# Mutating a nanobody against phenol hydroxylase

## The starting design and how it sat

The starting design was a nanobody (VHH) directed at phenol hydroxylase from Hyphomicrobiales. All structures and binding outcomes here were predicted by computer, not measured.

Target sequence, possibly one domain of the protein: MHHANYPHQFDKEQPSHAFSIPREGELAKLFQQAFPEGYFDETHKEWRIDWDHTQFPDQGQRIEAFATAHDLEVLHRY

Starting nanobody: QVQLQESGGGLVQAGGSLRLSCAASGSLSSLNAMGWYRQAPGKQREFVAISNSVNTRYAGSVKGRFTISRDNAKNTVYLQMNSLEPEDTAVYYCNVRDGGDRYWGQGTQVTVSA

Folding the sequences together gives this model.
Amino acid sequence: MHHANYPHQFDKEQPSHAFSIPREGELAKLFQQAFPEGYFDETHKEWRIDWDHTQFPDQGQRIEAFATAHDLEVLHRY
Amino acid sequence: QVQLQESGGGLVQAGGSLRLSCAASGSLSSLNAMGWYRQAPGKQREFVAISNSVNTRYAGSVKGRFTISRDNAKNTVYLQMNSLEPEDTAVYYCNVRDGGDRYWGQGTQVTVSA
């Protein structure tokens, strides 16, 4: 058993940003290309990026650029 | 339900190479992402690399030296680490994201001596 590091510290809930994009299709593939750290939330039927500017310092710029390029609204999830 | 087993860590001299492996047991959807994070003593966990089925992304500090790859038939992700530096010394953790679920391995120690 590992004593000093608690892997569950990495499981903390974080705010996320989301786009209302179907699970499959061209835009879903473009999302996956732009955000390998993103995921599809089956409950809310949207693609999400957990907010982590420490680990991904350019994340905000990428989110804004993607939203602008595809005329999407950035949704905020808390 | 999904368990991750890392392997491949060890002690290596600066300039050397190591290859980490992480095998996932259990069922994953086709929309999973697999990746690596690391944590050095006294520091916060740091993103290293991630791969979904479409693209990859690297931390700036490892870009050009580390390569992530996947064997989807084995549900296994790899991290090839070249040109290792003492600053790469850390416990390396495998991470799998499958929808809203995140899974972590127990970690493997990488130590790079000067």

Numbering runs sequentially along each chain, following no antibody scheme.

The nanobody's CDR2 residues I50, N52, V54 and N55 lay along target Q32, Q33, P36 and E37, while R57 paired with target D58. In CDR1, L31 rested against target R23 and W47, and in CDR3, R97 met target Y39 and D50. Framework residues R45 and F47 made backbone hydrogen bonds with target Q55.

Each mutant was compared with the parent sequence, the best design at that point. All mutations were in the nanobody.

## R57Y/R97W

R57 touched target P36 and R62 and formed a salt bridge with D58; R97 touched target Y39 and bridged to D50. Computed binding fell sharply when both became aromatic. No reliable pose emerged. Losing the charge pairs was a plausible cause, though neither mutation could be blamed individually.

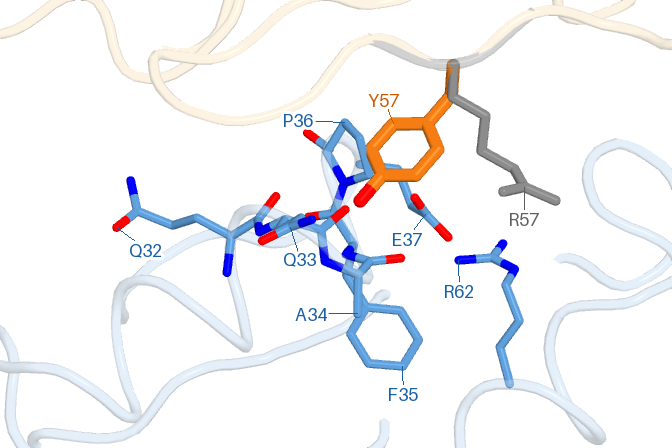
R57Y overlaid on the parent pose near target P36, E37 and R62, with the old side chain gray, the new one orange and target residues blue. Only one of the repeated predictions is pictured each time, with dashes for its possible hydrogen bonds; the text counts only contacts that most of the models share.

## R57F

Here only R57, the partner of target D58, was replaced. The mutant underperformed in silico. Phenylalanine lay against target P36 and F56, but this nonpolar contact apparently did not repay the lost salt bridge.

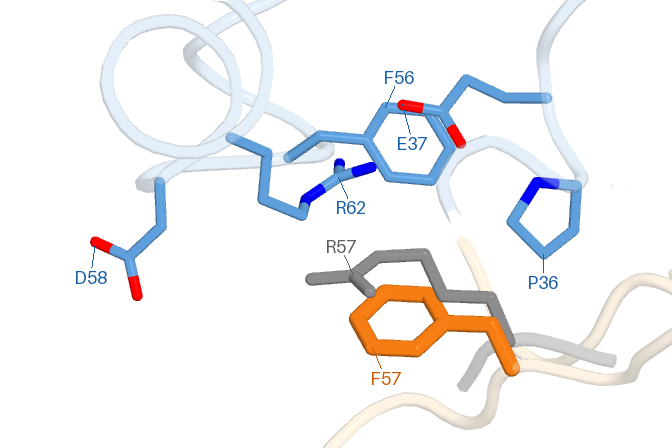
R57F beside target P36, F56, D58 and R62.

## L31I/N52S

L31 leaned on target R23 and W47, while N52 touched target P36 and hydrogen-bonded to the backbone of Q32. This mutant was expected to be a much weaker binder, and its placement was uncertain. Serine may have been too short for the hydrogen bond, or isoleucine's branching may have fitted poorly.

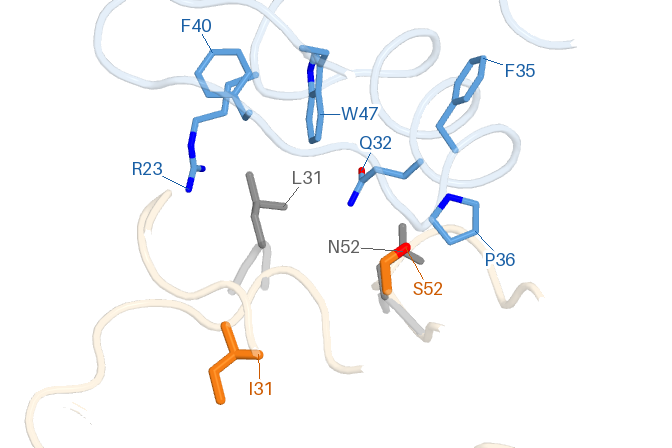
L31I/N52S overlaid on the parent pose near target R23, Q32, P36 and W47.

## S53T

S53 in CDR2 only grazed target Q32. Threonine left computed binding essentially unchanged, and the parent sequence stayed. The new side chain also just brushed Q32, suggesting that an extra methyl had little to do there. Elsewhere, nanobody R45 lost contact with target F10.

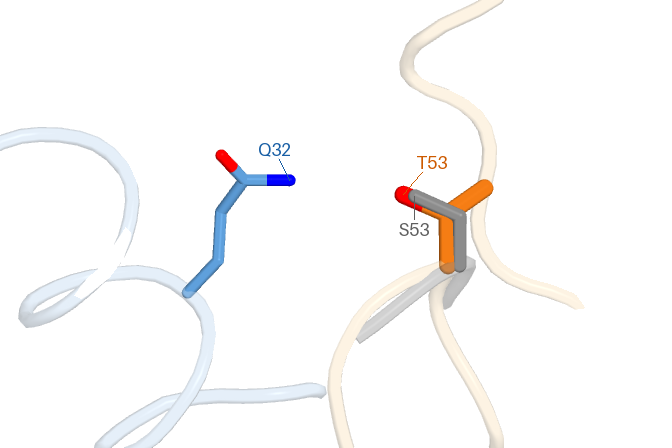
S53T beside target Q32.

## I50Y

I50 sat against target P36 and E37. With tyrosine there, computed binding went far down. No dependable pose was found, perhaps because the ring was too large for the space beside this target loop.

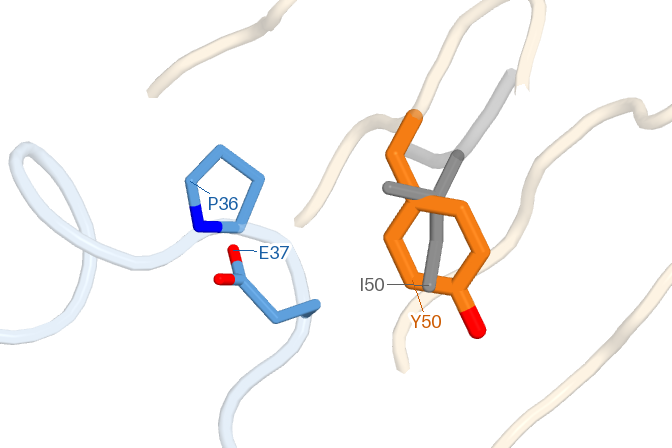
I50Y beside target P36 and E37.

## N52D

This mutation turned the amide that bonded to the backbone of target Q32 into a carboxylate. It underperformed badly in silico and gave no settled pose. Aspartate cannot donate a hydrogen bond as asparagine does, and its charge may also have been unwelcome near target E37.

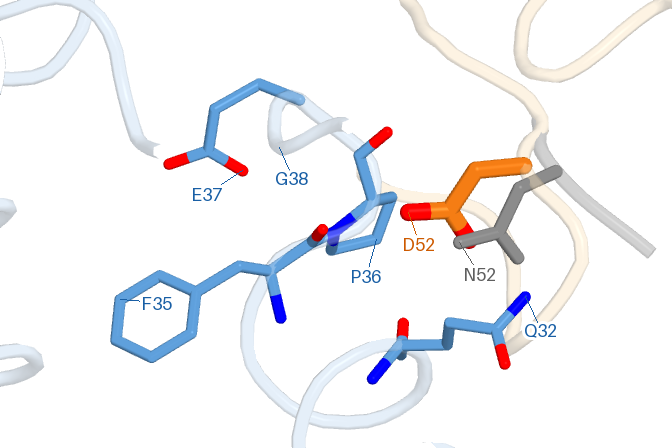
N52D overlaid on the parent pose near target Q32, P36 and E37.

## G100R

G100 in CDR3 made only glancing contact with target Y39 and F40. Computed binding went up with arginine, and G100R joined the parent sequence. The long side chain lay against target D41 and formed a salt bridge with it, which probably outweighed repulsion from nearby target R48.

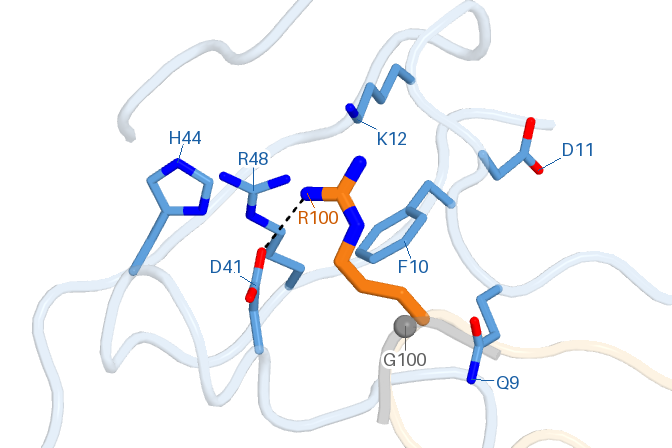
G100R among target D11, D41, H44 and R48.

## N55I

N55 touched target Q33 and hydrogen-bonded to its backbone. The isoleucine mutant was expected to be a weaker binder. It contacted target Q33 and P36 without that bond, and nanobody N52 lost its contact with P36. New contacts from nanobody S53 to target Q32 and from R100 to target Y39 apparently did not compensate.

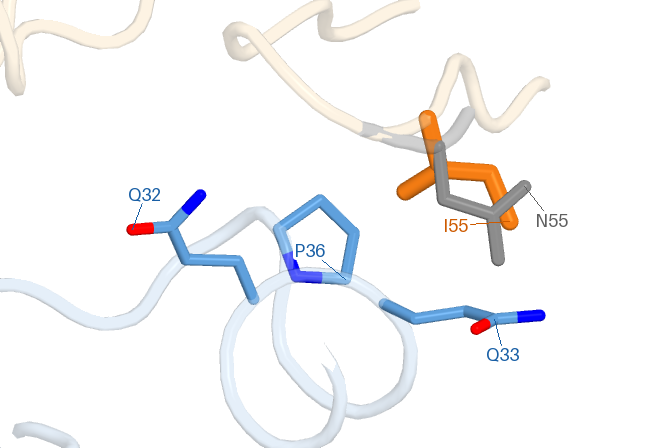
N55I beside target Q32, Q33 and P36.

## T56W/D101L

T56 in CDR2 skimmed target P36, and D101 in CDR3 had no lasting contact. The mutant performed about as well as the parent sequence in silico and was not kept. Tryptophan still hardly reached P36. Leucine met target P7 and F10, so added contact did not guarantee a predicted gain.

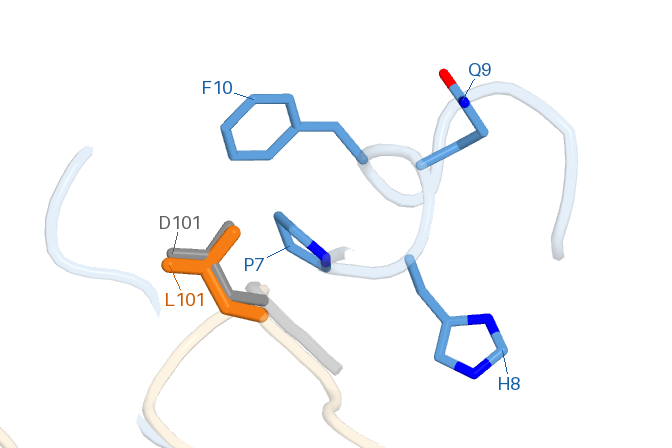
D101L beside target P7, H8, Q9 and F10.

## R57K/D101S

R57 bridged to target D58 while touching P36 and R62; D101 had no steady partner. This pair outperformed the parent sequence in silico, and both mutations were carried forward. Lysine kept arginine's contacts and added target F56, while serine made no stable contact. Lysine may have fitted better, or removing a negative charge may have helped, but the effects were not separated.

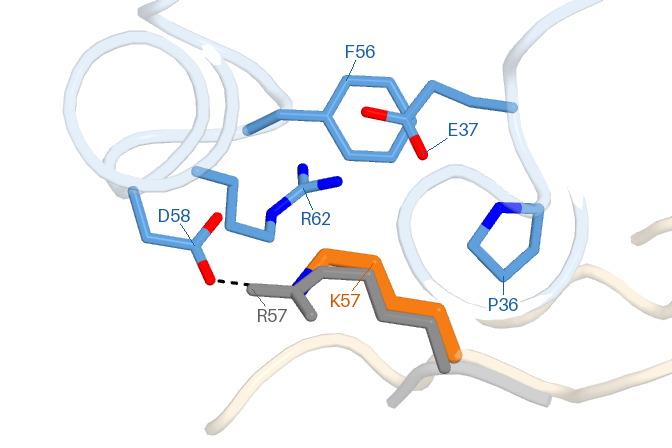
R57K beside target P36, F56, D58 and R62.

## L31V

Valine shortened the CDR1 side chain that rested on target R23 and W47. Computed binding dropped steeply. V31 held no consistent contact, suggesting that it could not span the gap. Nanobody S30 gained a hydrogen bond to target R23 and R100 met target Y39, evidently without making up the loss.

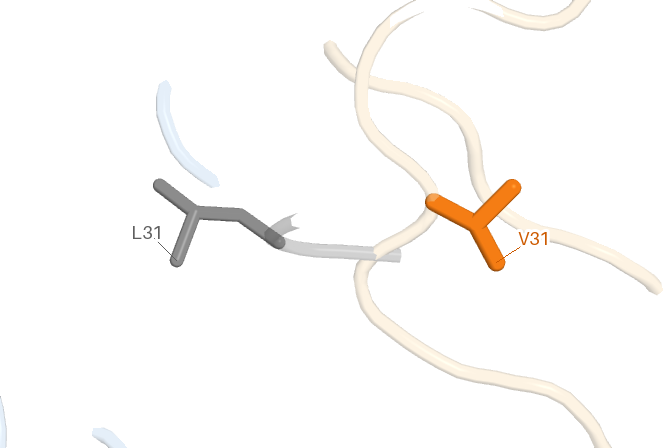
L31V, with the parent nanobody overlaid on the mutant's pose.

## L31I/I50F

L31 contacted target R23 and W47, and I50 contacted target P36 and E37. A far weaker binder was predicted. I31 kept leucine's partners, but F50 touched only E37. Nanobody N52 also lost target P36, while R100 gained target Y39. As with I50Y, a ring may have displaced CDR2, although L31I could have contributed.

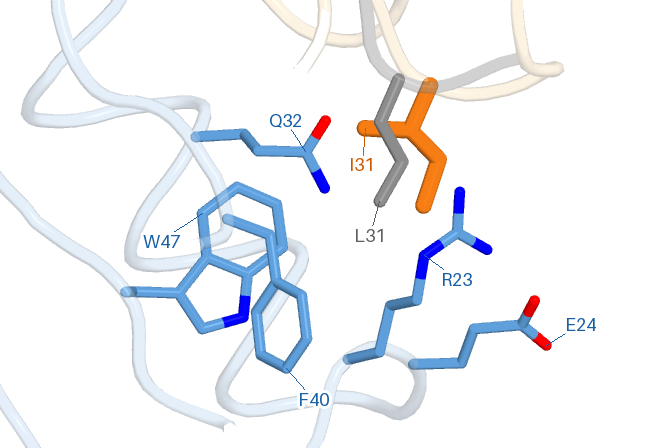
L31I beside target R23, Q32, F40 and W47.

## K57T

K57 paired with target D58 and lay against P36, F56 and R62. In silico, the threonine mutant underperformed by a wide margin. Of those partners only P36 remained, and nanobody N52 lost its own contact with that proline. Threonine probably lacked both the reach and the charge for this site.

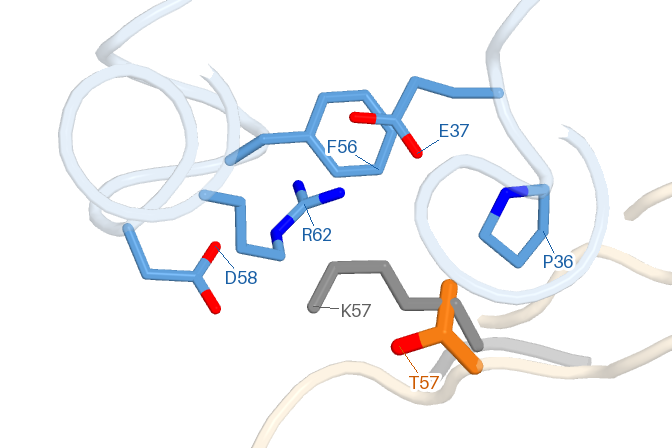
K57T near target P36, F56, D58 and R62.

## I50D/R100M

I50 sat on target P36 and E37, while R100 now formed salt bridges with target E13 and D41. Replacing both sent computed binding far down, leaving no trustworthy pose. Aspartate may have been repelled by E37, and methionine could not pair with the acids; either could have mattered.

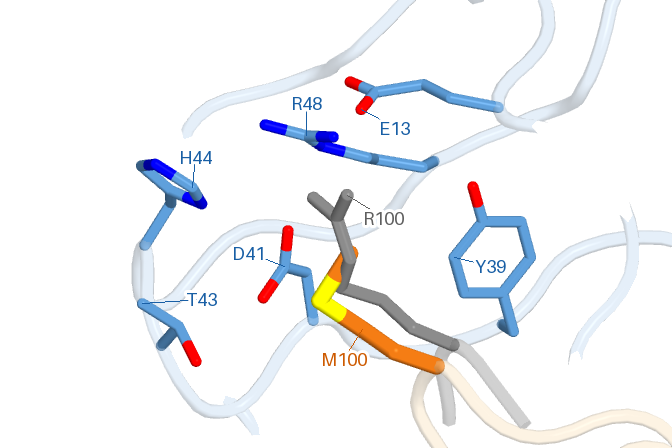
R100M overlaid on the parent pose near target E13, D41 and R48.

## V54F

V54 rested on the target helix at Q32 and Q33. Computed binding held about level with phenylalanine, which was not adopted. The ring kept those contacts and also reached target K29, suggesting room for bulk but little reward for it.

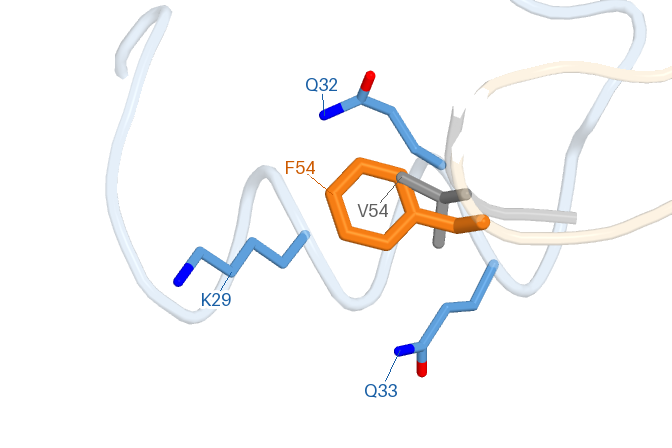
V54F beside target K29, Q32 and Q33.

## L31P/K57Y

L31 lay against target R23 and W47, and K57 bridged to target D58. The mutant was expected to bind more weakly. Proline touched target Q32 and W47, and nanobody S30 gained a backbone hydrogen bond with target R23. Tyrosine kept lysine's neighbors but hydrogen-bonded to D58 in place of the salt bridge. These contacts may have only partly replaced the originals.

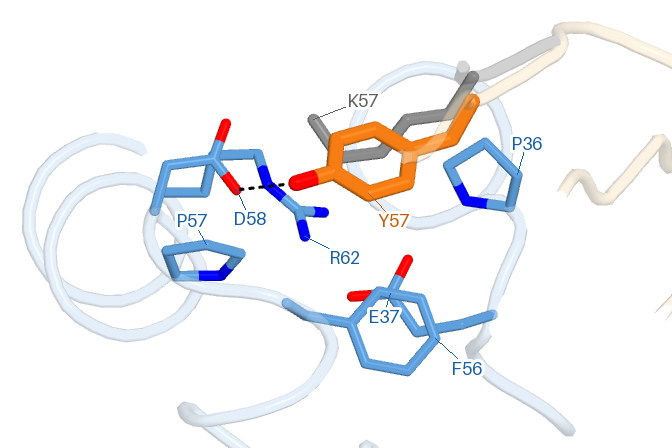
K57Y beside target P36, F56, D58 and R62.

## L31G/N52S

These mutations removed the side chain touching target R23 and W47 and shortened the one bonded to the backbone of target Q32. The mutant underperformed severely in silico and could not be placed with confidence. Both CDR1 and CDR2 may have lost their footing.

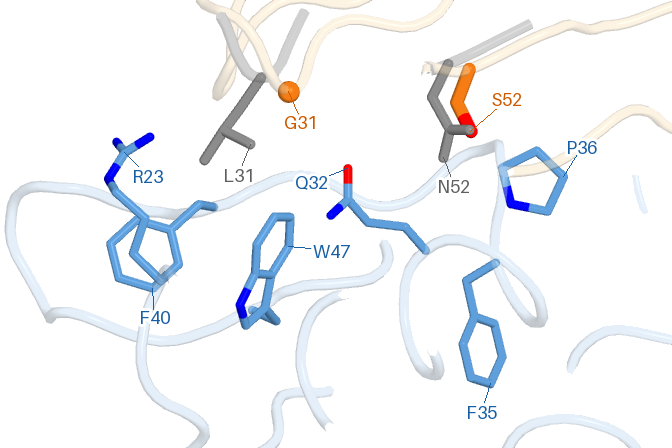
L31G/N52S overlaid on the parent pose near target R23, Q32, P36 and W47.

## The final design: R57K/G100R/D101S

The best design carried R57K/G100R/D101S and was expected to be a stronger binder than the start. Its interface was predicted with confidence.

Final nanobody: QVQLQESGGGLVQAGGSLRLSCAASGSLSSLNAMGWYRQAPGKQREFVAISNSVNTKYAGSVKGRFTISRDNAKNTVYLQMNSLEPEDTAVYYCNVRDGRSRYWGQGTQVTVSA

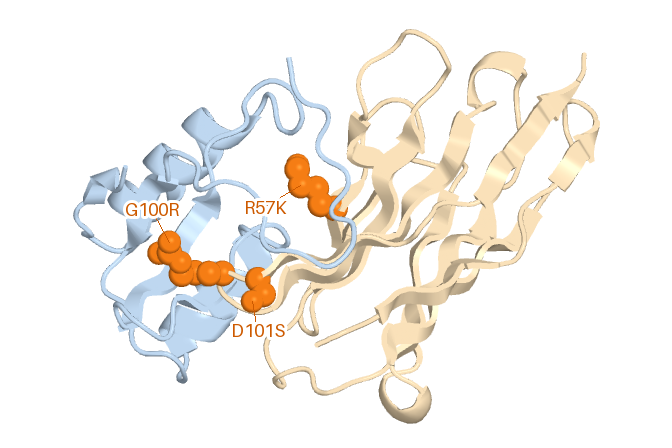
The final complex, with the target pale blue, the nanobody pale orange and the mutated side chains as orange spheres.

## What this target wants from a binder

The predictions favored long, positive side chains facing target acids: K57 with target D58, and R100 with target E13 and D41. Nanobody R97 paired with target D50 but was never mutated alone. The framework contacts, from R45 and F47 to target Q55 and from W104 to target D11, went untested.

They also favored aliphatic side chains of matching size, with L31 against target R23 and W47 and I50 against target P36 and E37. Asparagine was preferred at nanobody positions 52 and 55, where it hydrogen-bonded to the target backbone at Q32 and Q33.

In the nanobody, the predictions argued against shortening L31, placing a ring at 50, an acid at 52 or isoleucine at 55, and neutralizing 57. Extra bulk at 53 or 54, or at 56 together with leucine at 101, was tolerated but brought no computed gain.